The binder covers a mostly helical surface of a VapC family toxin, part of a type II toxin-antitoxin system from an unclassified Spirochaetota bacterium. One part of this surface is hydrophobic, rich in phenylalanine, leucine, isoleucine and methionine, while another is polar and charged.

Target sequence: MKALDTNIIIRFLVNDDRKQGEAVKTLFIKAERRGESFFISNTVLLETIYVLDSVYEYDRQEILNALELMSMMKILVFENPVVVHDLIRSGRKSTVELEDLLVGLIAREHGCETTITFDKKAAASKLFEMLR

Starting nanobody (VHH): EVQLVESGGGLVQAGGSLRLSCAASGFTFSISVFYWYRQAPGKEREWVAAIKNDGSTDYADSVKGRFTISRDNSKNTVYLQMNSLKPEDTAVYYCNVLFIDEDFNRYTYWGQGTQVTVSS

Co-folded model of the target and the binder:
Amino acid sequence: MKALDTNIIIRFLVNDDRKQGEAVKTLFIKAERRGESFFISNTVLLETIYVLDSVYEYDRQEILNALELMSMMKILVFENPVVVHDLIRSGRKSTVELEDLLVGLIAREHGCETTITFDKKAAASKLFEMLR
Amino acid sequence: EVQLVESGGGLVQAGGSLRLSCAASGFTFSISVFYWYRQAPGKEREWVAAIKNDGSTDYADSVKGRFTISRDNSKNTVYLQMNSLKPEDTAVYYCNVLFIDEDFNRYTYWGQGTQVTVSS
């Protein structure tokens, strides 16, 4: 099993480069035919969210829709599939930044009670607690 | 050509019910998700509900327990059953679909919207 770097995912989602976009689609078609899959790490997921927001100016719902569509692709294997599903669900129901939600959800999946933060907005979520 | 056609909007008194329909045509696909969004005058578009092709659903907190999204794959139609309607539910409701075809092309389509007005 091979992993995908952030720029592969961005070319697929944004499709702003014809040649690279076609190369990525060809890669995915071959993988589907062979019953193969690609690994997506939590680091790549976090960077993808950041790039879509900051570089391509996707709004919150556009980012969540992209993640939801990816979560349905059988050729993609996420480091923590439960975290991805929880991020999408929580992200639609909350105003906490998606990156913060992802940080807190990963920690909870690893058995942490909370994530300590100075960020008052993130601490509106039960995933976080303020350091006093 | 892919088309989404919404219907079922109208004027209803508070506490009443409406059923919105979104008929999709021009495609068949295995990876898809349908959404309902709404937009009140002067407000940003708000996500309302989602349904995936496996039938799983999710809802905004403001409508959970009152609205039900459902899907009839034989008719290629998505529904939004809206019960216990409140004046704050007044908005234009939009159907939206995202899908991936067998060549991994991504598509996004929006319907034209249907007006829902809830009077007190």

All structures and outcomes here are computed, and none has been measured. Residues are numbered sequentially along each chain, without an antibody numbering scheme. Every swap is in the binder, and each variant is compared with the parent sequence, the best design up to that point.

## Variant 1: S32R+L98Y

S32 in CDR1 only grazes target M72, and L98 in CDR3 rests against target N65. The variant scores below the parent sequence and is dropped. R32 finds no lasting partner, while Y98 contacts target N65, E68 and L69 and hydrogen-bonds to E68 and R92. Binder Y35 loses its own bond to R92, so the new tyrosine may be competing for an occupied site.

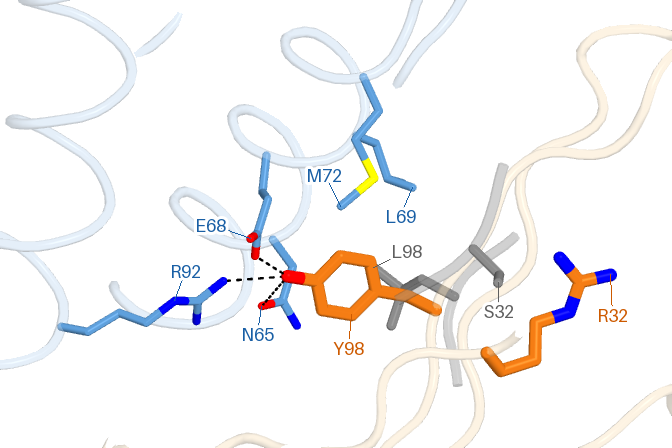
L98Y and S32R near target N65, E68, L69, M72 and R92, with old side chains gray, new ones orange and target residues blue. Throughout, dashed lines are the polar contacts of just the one model drawn; only those that persist from model to model count as bonds in the text.

## Variant 2: F104L

F104 in CDR3 lies against target F28, I29, E32, M73 and I75. With leucine here, predicted affinity falls sharply. L104 keeps only F28 and I29, which suggests that hydrophobicity is not enough and the patch needs the breadth of a ring.

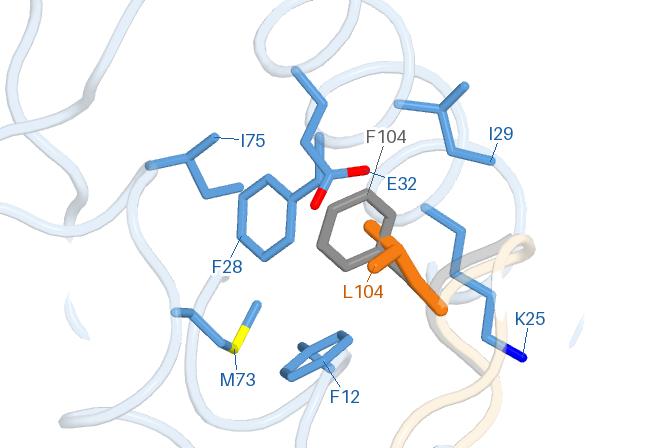
F104L beside target F28, I29, E32, M73 and I75.

## Variant 3: I31F+Y59N+F104L

I31 in CDR1 touches target M72, Y59 in CDR2 skims target K93, and F104 spans the hydrophobic patch. This combination ranks far worse. F31 loses M72, N59 stays peripheral, and L104 again reaches only target F28 and I29. F104L is costly alone and could account for the result.

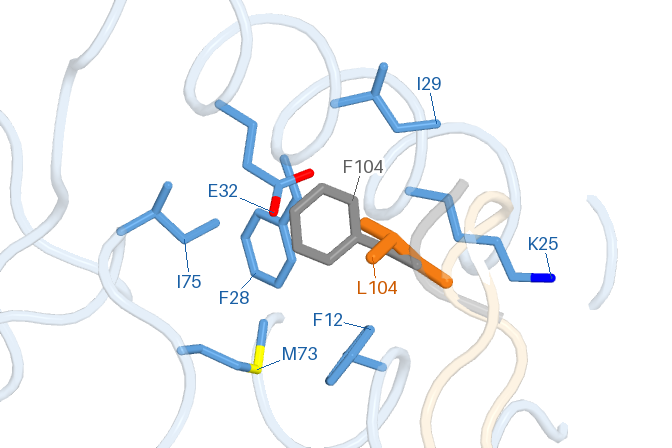
F104L with target F28, I29, M73 and I75.

## Variant 4: Y35A

Y35 in CDR1 sits against target N65, E68 and R92 and hydrogen-bonds to each. The alanine variant is expected to be a weaker binder. A35 holds none of these contacts, so the likely cost is the polar network that the tyrosine ties together.

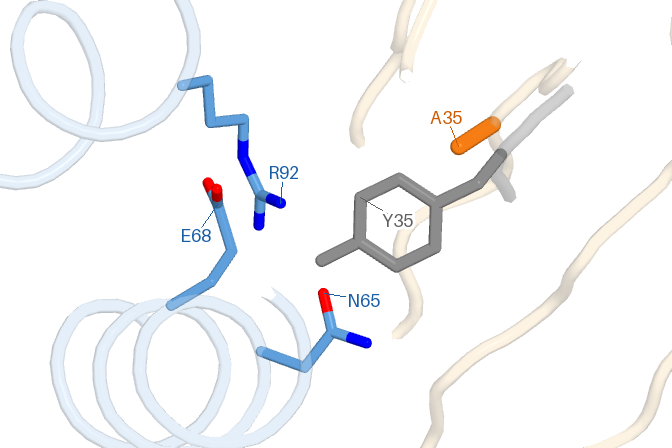
Y35A facing target N65, E68 and R92.

## Variant 5: D103E

D103 in CDR3 only brushes target K25 and I29. The variant ranks about level, and the parent sequence is kept. E103 is just as marginal, so lengthening the acidic side chain appears to add nothing.

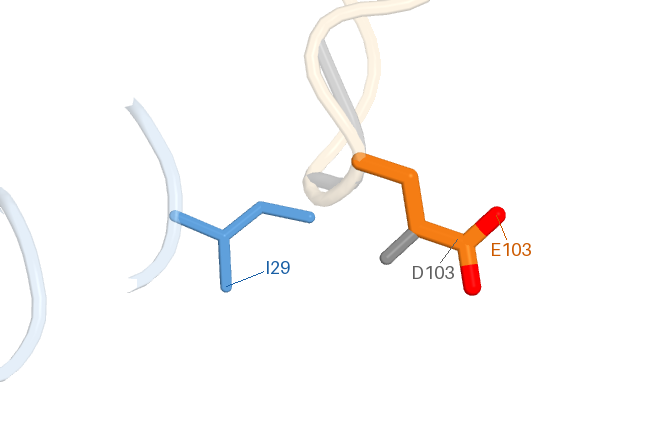
D103E next to target I29.

## Variant 6: Y35F+D58Q+I100V

Y35 bonds to the target's polar cluster, D58 in CDR2 forms salt bridges with target R89 and K93, and I100 in CDR3 touches target L69 and M73. Predicted affinity falls. F35, lacking the hydroxyl, makes no hydrogen bonds. Q58 trades the salt bridges for a hydrogen bond to target E68 and contact with R89, and V100 no longer reaches M73. Any of these losses could contribute.

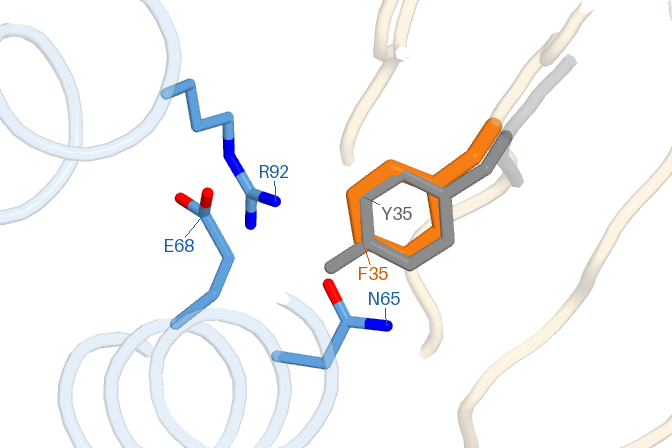
Y35F among target N65, E68 and R92.

## Variant 7: S32R+Y35V+F104W

S32 lies at the edge of target M72, while Y35 and F104 occupy the polar cluster and hydrophobic patch. The result scores far below the parent sequence. W104 adds target F12 and K25 and a hydrogen bond to E32, but V35 disengages and R32 remains marginal. Binder K52 also loses target E68 and M72. The losses may outweigh the wider ring's contacts, though tryptophan's own effect is unresolved.

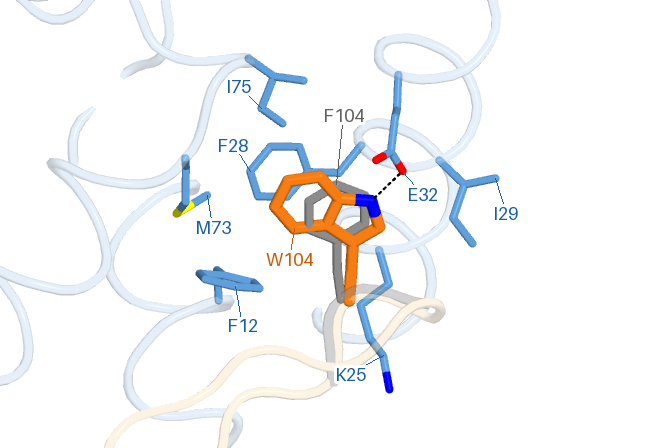
F104W with target F12, K25, F28, I29, E32, M73 and I75.

## Variant 8: Y35S+N53S

Y35 links target N65, E68 and R92, whereas N53 in CDR2 hardly meets target M72. The pair ranks worse. S53 is equally peripheral, and S35 only grazes N65. A hydroxyl probably helps here only on a side chain long enough to deliver it.

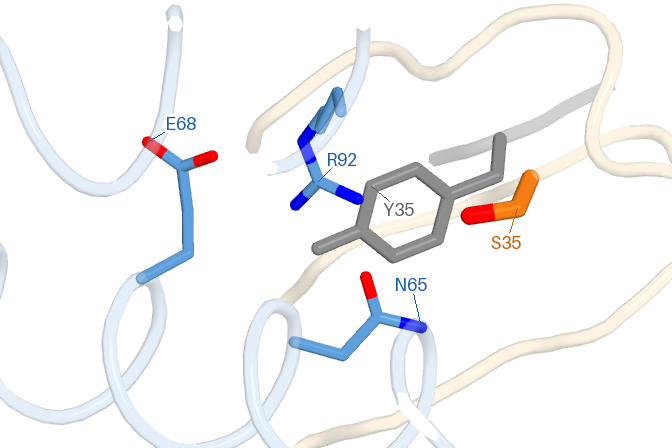
Y35S opposite target N65, E68 and R92.

## Variant 9: K52Y+R106Y

K52 in CDR2 lies along target E68 and M72. R106 in CDR3 contacts target F12, L13 and L69 and hydrogen-bonds to the L13 backbone. A much weaker binder is expected, so the starting design remains the parent sequence. Y52 keeps E68 and bonds to target R89 but loses M72, while Y106 keeps everything except F12. Removing a positive charge beside E68 may hurt, but this variant cannot separate the swaps.

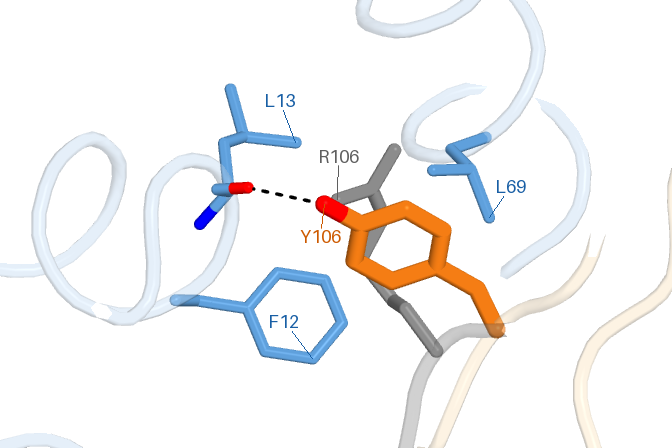
R106Y against target F12, L13 and L69.

## Variant 10: V33I+R106Y

V33 in CDR1 scarcely reaches target E68 and M72, and R106 lies against target F12, L13 and L69. Predicted affinity rises, and this becomes the parent sequence. The longer I33 settles onto E68, L69 and M72. Y106 gives up the backbone bond but covers target F12, L13, A66 and L69. Fuller nonpolar contact is a plausible reason, though neither swap is isolated. Since R106Y is tolerated here, suspicion in variant 9 shifts toward K52Y.

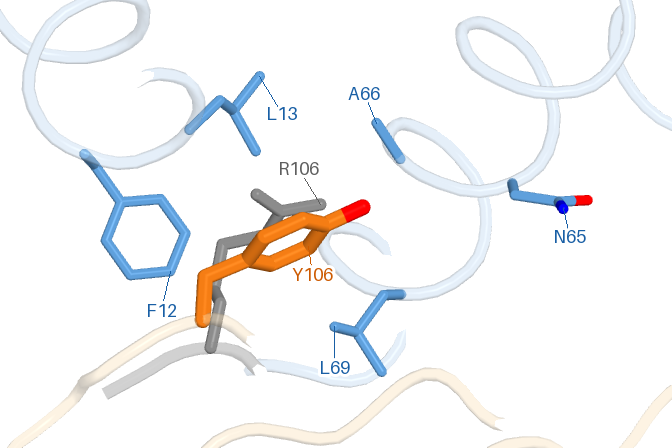
R106Y with target F12, L13, N65, A66 and L69.

## Variant 11: Y35W+Y106W

Y35 hydrogen-bonds to target N65, E68 and R92, and Y106 covers target F12, L13, A66 and L69. With both enlarged, the design ranks far worse. W35 touches the same partners without the hydrogen bonds. W106 bonds to the L13 backbone but loses F12 and A66. The bulkier rings seem to fit one or both sites poorly.

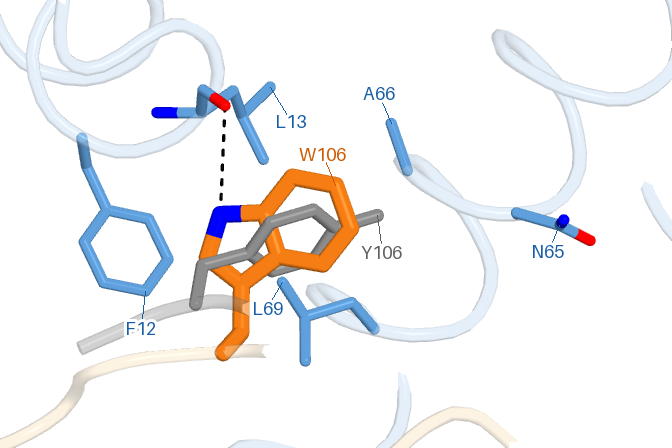
Y106W near target F12, L13, A66 and L69.

## Variant 12: D103G

D103 still makes only glancing contact with target K25 and I29. Predicted affinity is essentially unchanged, and the swap is not kept. Glycine is similarly peripheral, suggesting that the side chain here does little.

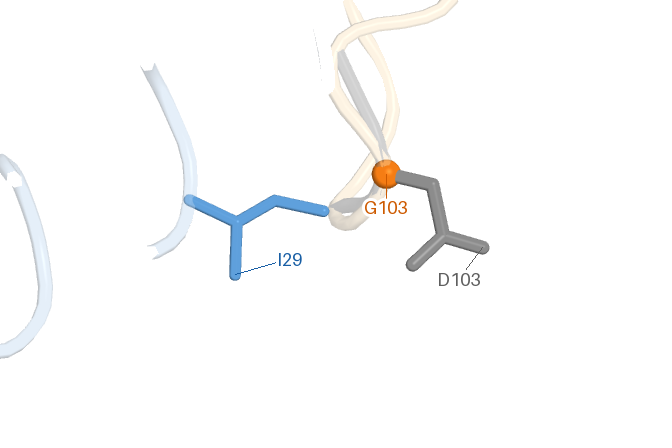
D103G beside target I29.

## Variant 13: S32T+Y35F+D58N

S32 skims target L69 and M72, Y35 bonds to the polar cluster, and D58 pairs with target R89. The variant scores below the parent sequence. T32 stays marginal, F35 touches target N65 without hydrogen bonds, and N58 loses the salt bridge. As in variant 6, the hydroxyl and the charge go together, so either loss may be responsible.

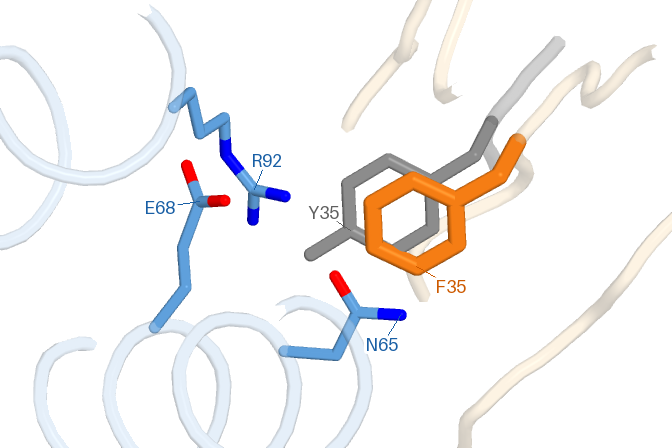
Y35F alongside target N65, E68 and R92.

## Variant 14: I33A+D103A+F104L

I33 contacts target E68, L69 and M72, D103 brushes target K25 and I29, and F104 covers the hydrophobic patch, now including target F12. Predicted affinity falls steeply. A33 only grazes M72, A103 remains peripheral, and L104 retreats to target F28 and I29. Lost packing at binder position 104, and perhaps 33, is the likely cause.

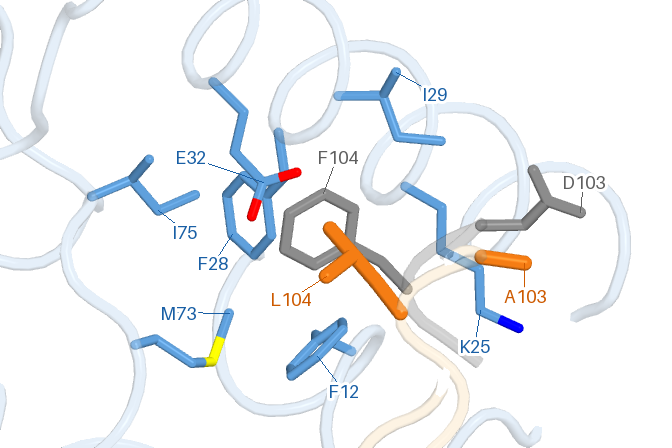
F104L and D103A with target F12, K25, F28, I29, M73 and I75.

## Variant 15: I100R+F104V

I100 touches target F12, L69 and M73, sharing the hydrophobic patch with F104. This variant is expected to be a far weaker binder. R100 exchanges those contacts for a salt bridge with target E32, and V104 retains only target I29. A new charge pair apparently cannot replace so much nonpolar contact.

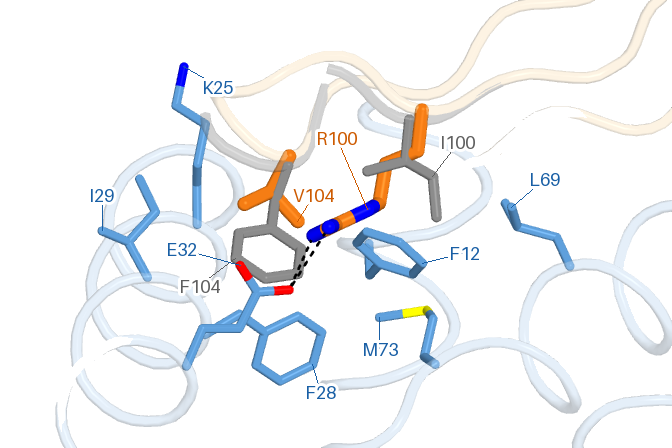
F104V and I100R near target F12, I29, E32, L69 and M73.

## Variant 16: I31V+Y35K

I31 now rests on target L69, M72 and M73, while Y35 bonds to target N65, E68 and R92. The pair scores far below the parent sequence. V31 loses M73. K35 bonds to N65 and forms a salt bridge with E68, but brings its positive charge close to R92. A neutral tyrosine probably suits this mixed-charge site better.

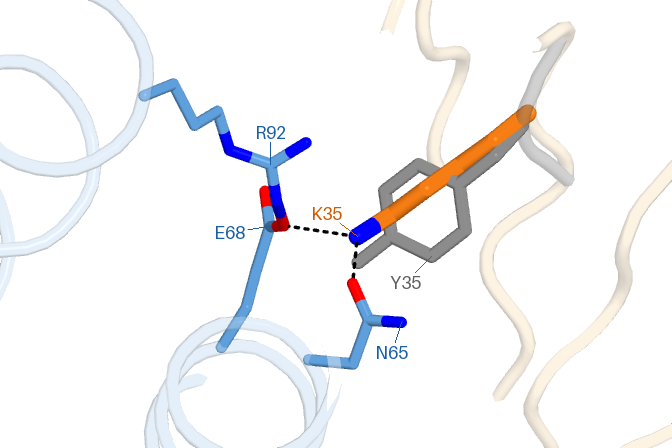
Y35K among target N65, E68 and R92.

## Variant 17: F29D+I31L+D103G

F29 in CDR1 has no persistent contact with the target, I31 touches target L69, M72 and M73, and D103 skims target K25 and I29. The variant ranks better, and all three swaps are carried forward. D29 stays off the target, and L31 and G103 keep the same neighbors, so the contacts do not explain the gain. D103G alone is neutral, which points to the other swaps or to the combination.

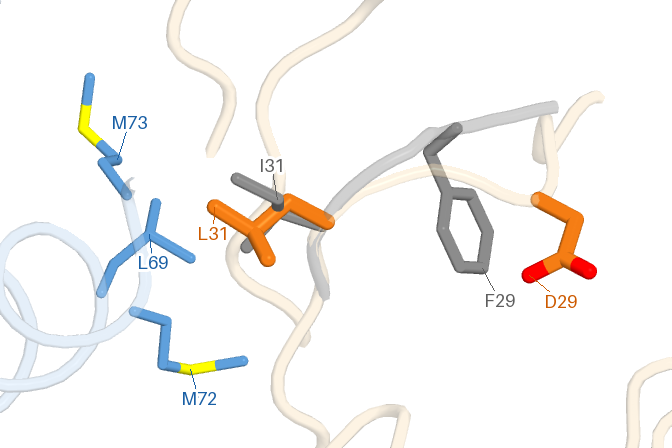
I31L and F29D with target L69, M72 and M73.

## Variant 18: L98V

L98 leans on target N65. With valine, the design scores above the parent sequence and replaces it. V98 still touches N65, and binder D61 loses a packing contact with target K93, so no new contact accounts for the rise. A smaller side chain may fit more easily beside the polar cluster, consistent with the poorer result for the variant carrying L98Y.

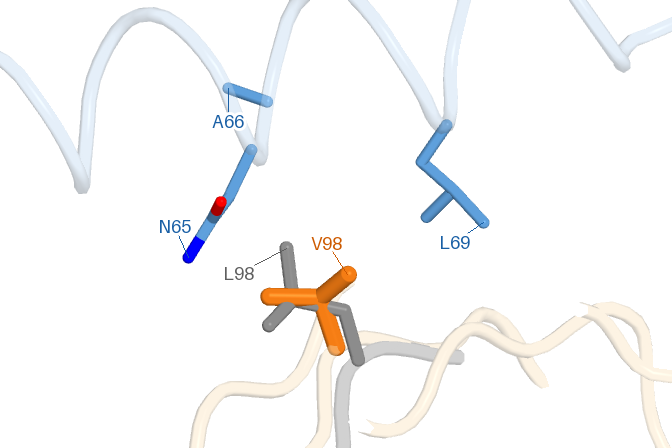
L98V beside target N65, A66 and L69.

## The resulting design

The best design is variant 18, which carries F29D+I31L+V33I+L98V+D103G+R106Y. It ranks far better than the starting nanobody, and its interface is predicted with confidence.

Final sequence: EVQLVESGGGLVQAGGSLRLSCAASGFTDSLSIFYWYRQAPGKEREWVAAIKNDGSTDYADSVKGRFTISRDNSKNTVYLQMNSLKPEDTAVYYCNVVFIDEGFNYYTYWGQGTQVTVSS

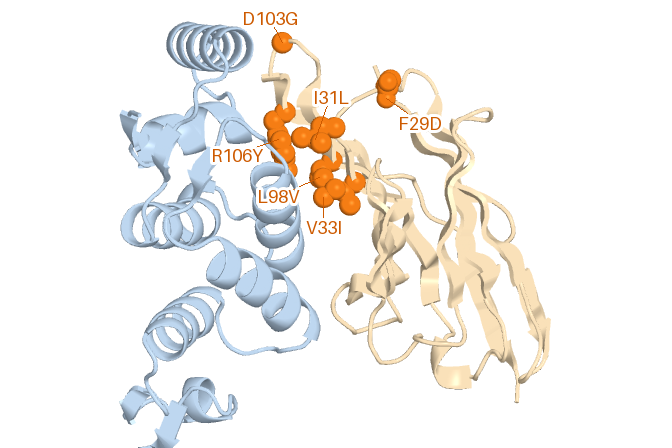
The final complex, with the target pale blue, the binder pale orange and side chains that differ from the start as orange spheres.

## What this target wants

The predictions favor two aromatic anchors in the binder. Y35 supplies the reach and neutral hydroxyl to bond with target N65, E68 and R92, and F104 spreads over target F28, I29, M73 and I75. Every variant replacing either ranks worse.

Around them, the favored binder places aliphatic L31, I33 and I100 over target F12, L69, M72 and M73, with Y106 reaching target L13 and A66, although these preferences come from combined swaps. A compact valine is preferred at binder position 98, while position 103 tolerates both glutamate and glycine.

The predictions argue against shrinking F104 or stripping Y35 of its ring or hydroxyl. Less directly, they disfavor positive charge at binder positions 35 and 100, tryptophan at 35 and 106, and tyrosine at 52 and 98. Variants that gain a hydrogen bond or salt bridge while disturbing an anchor consistently fall in predicted affinity.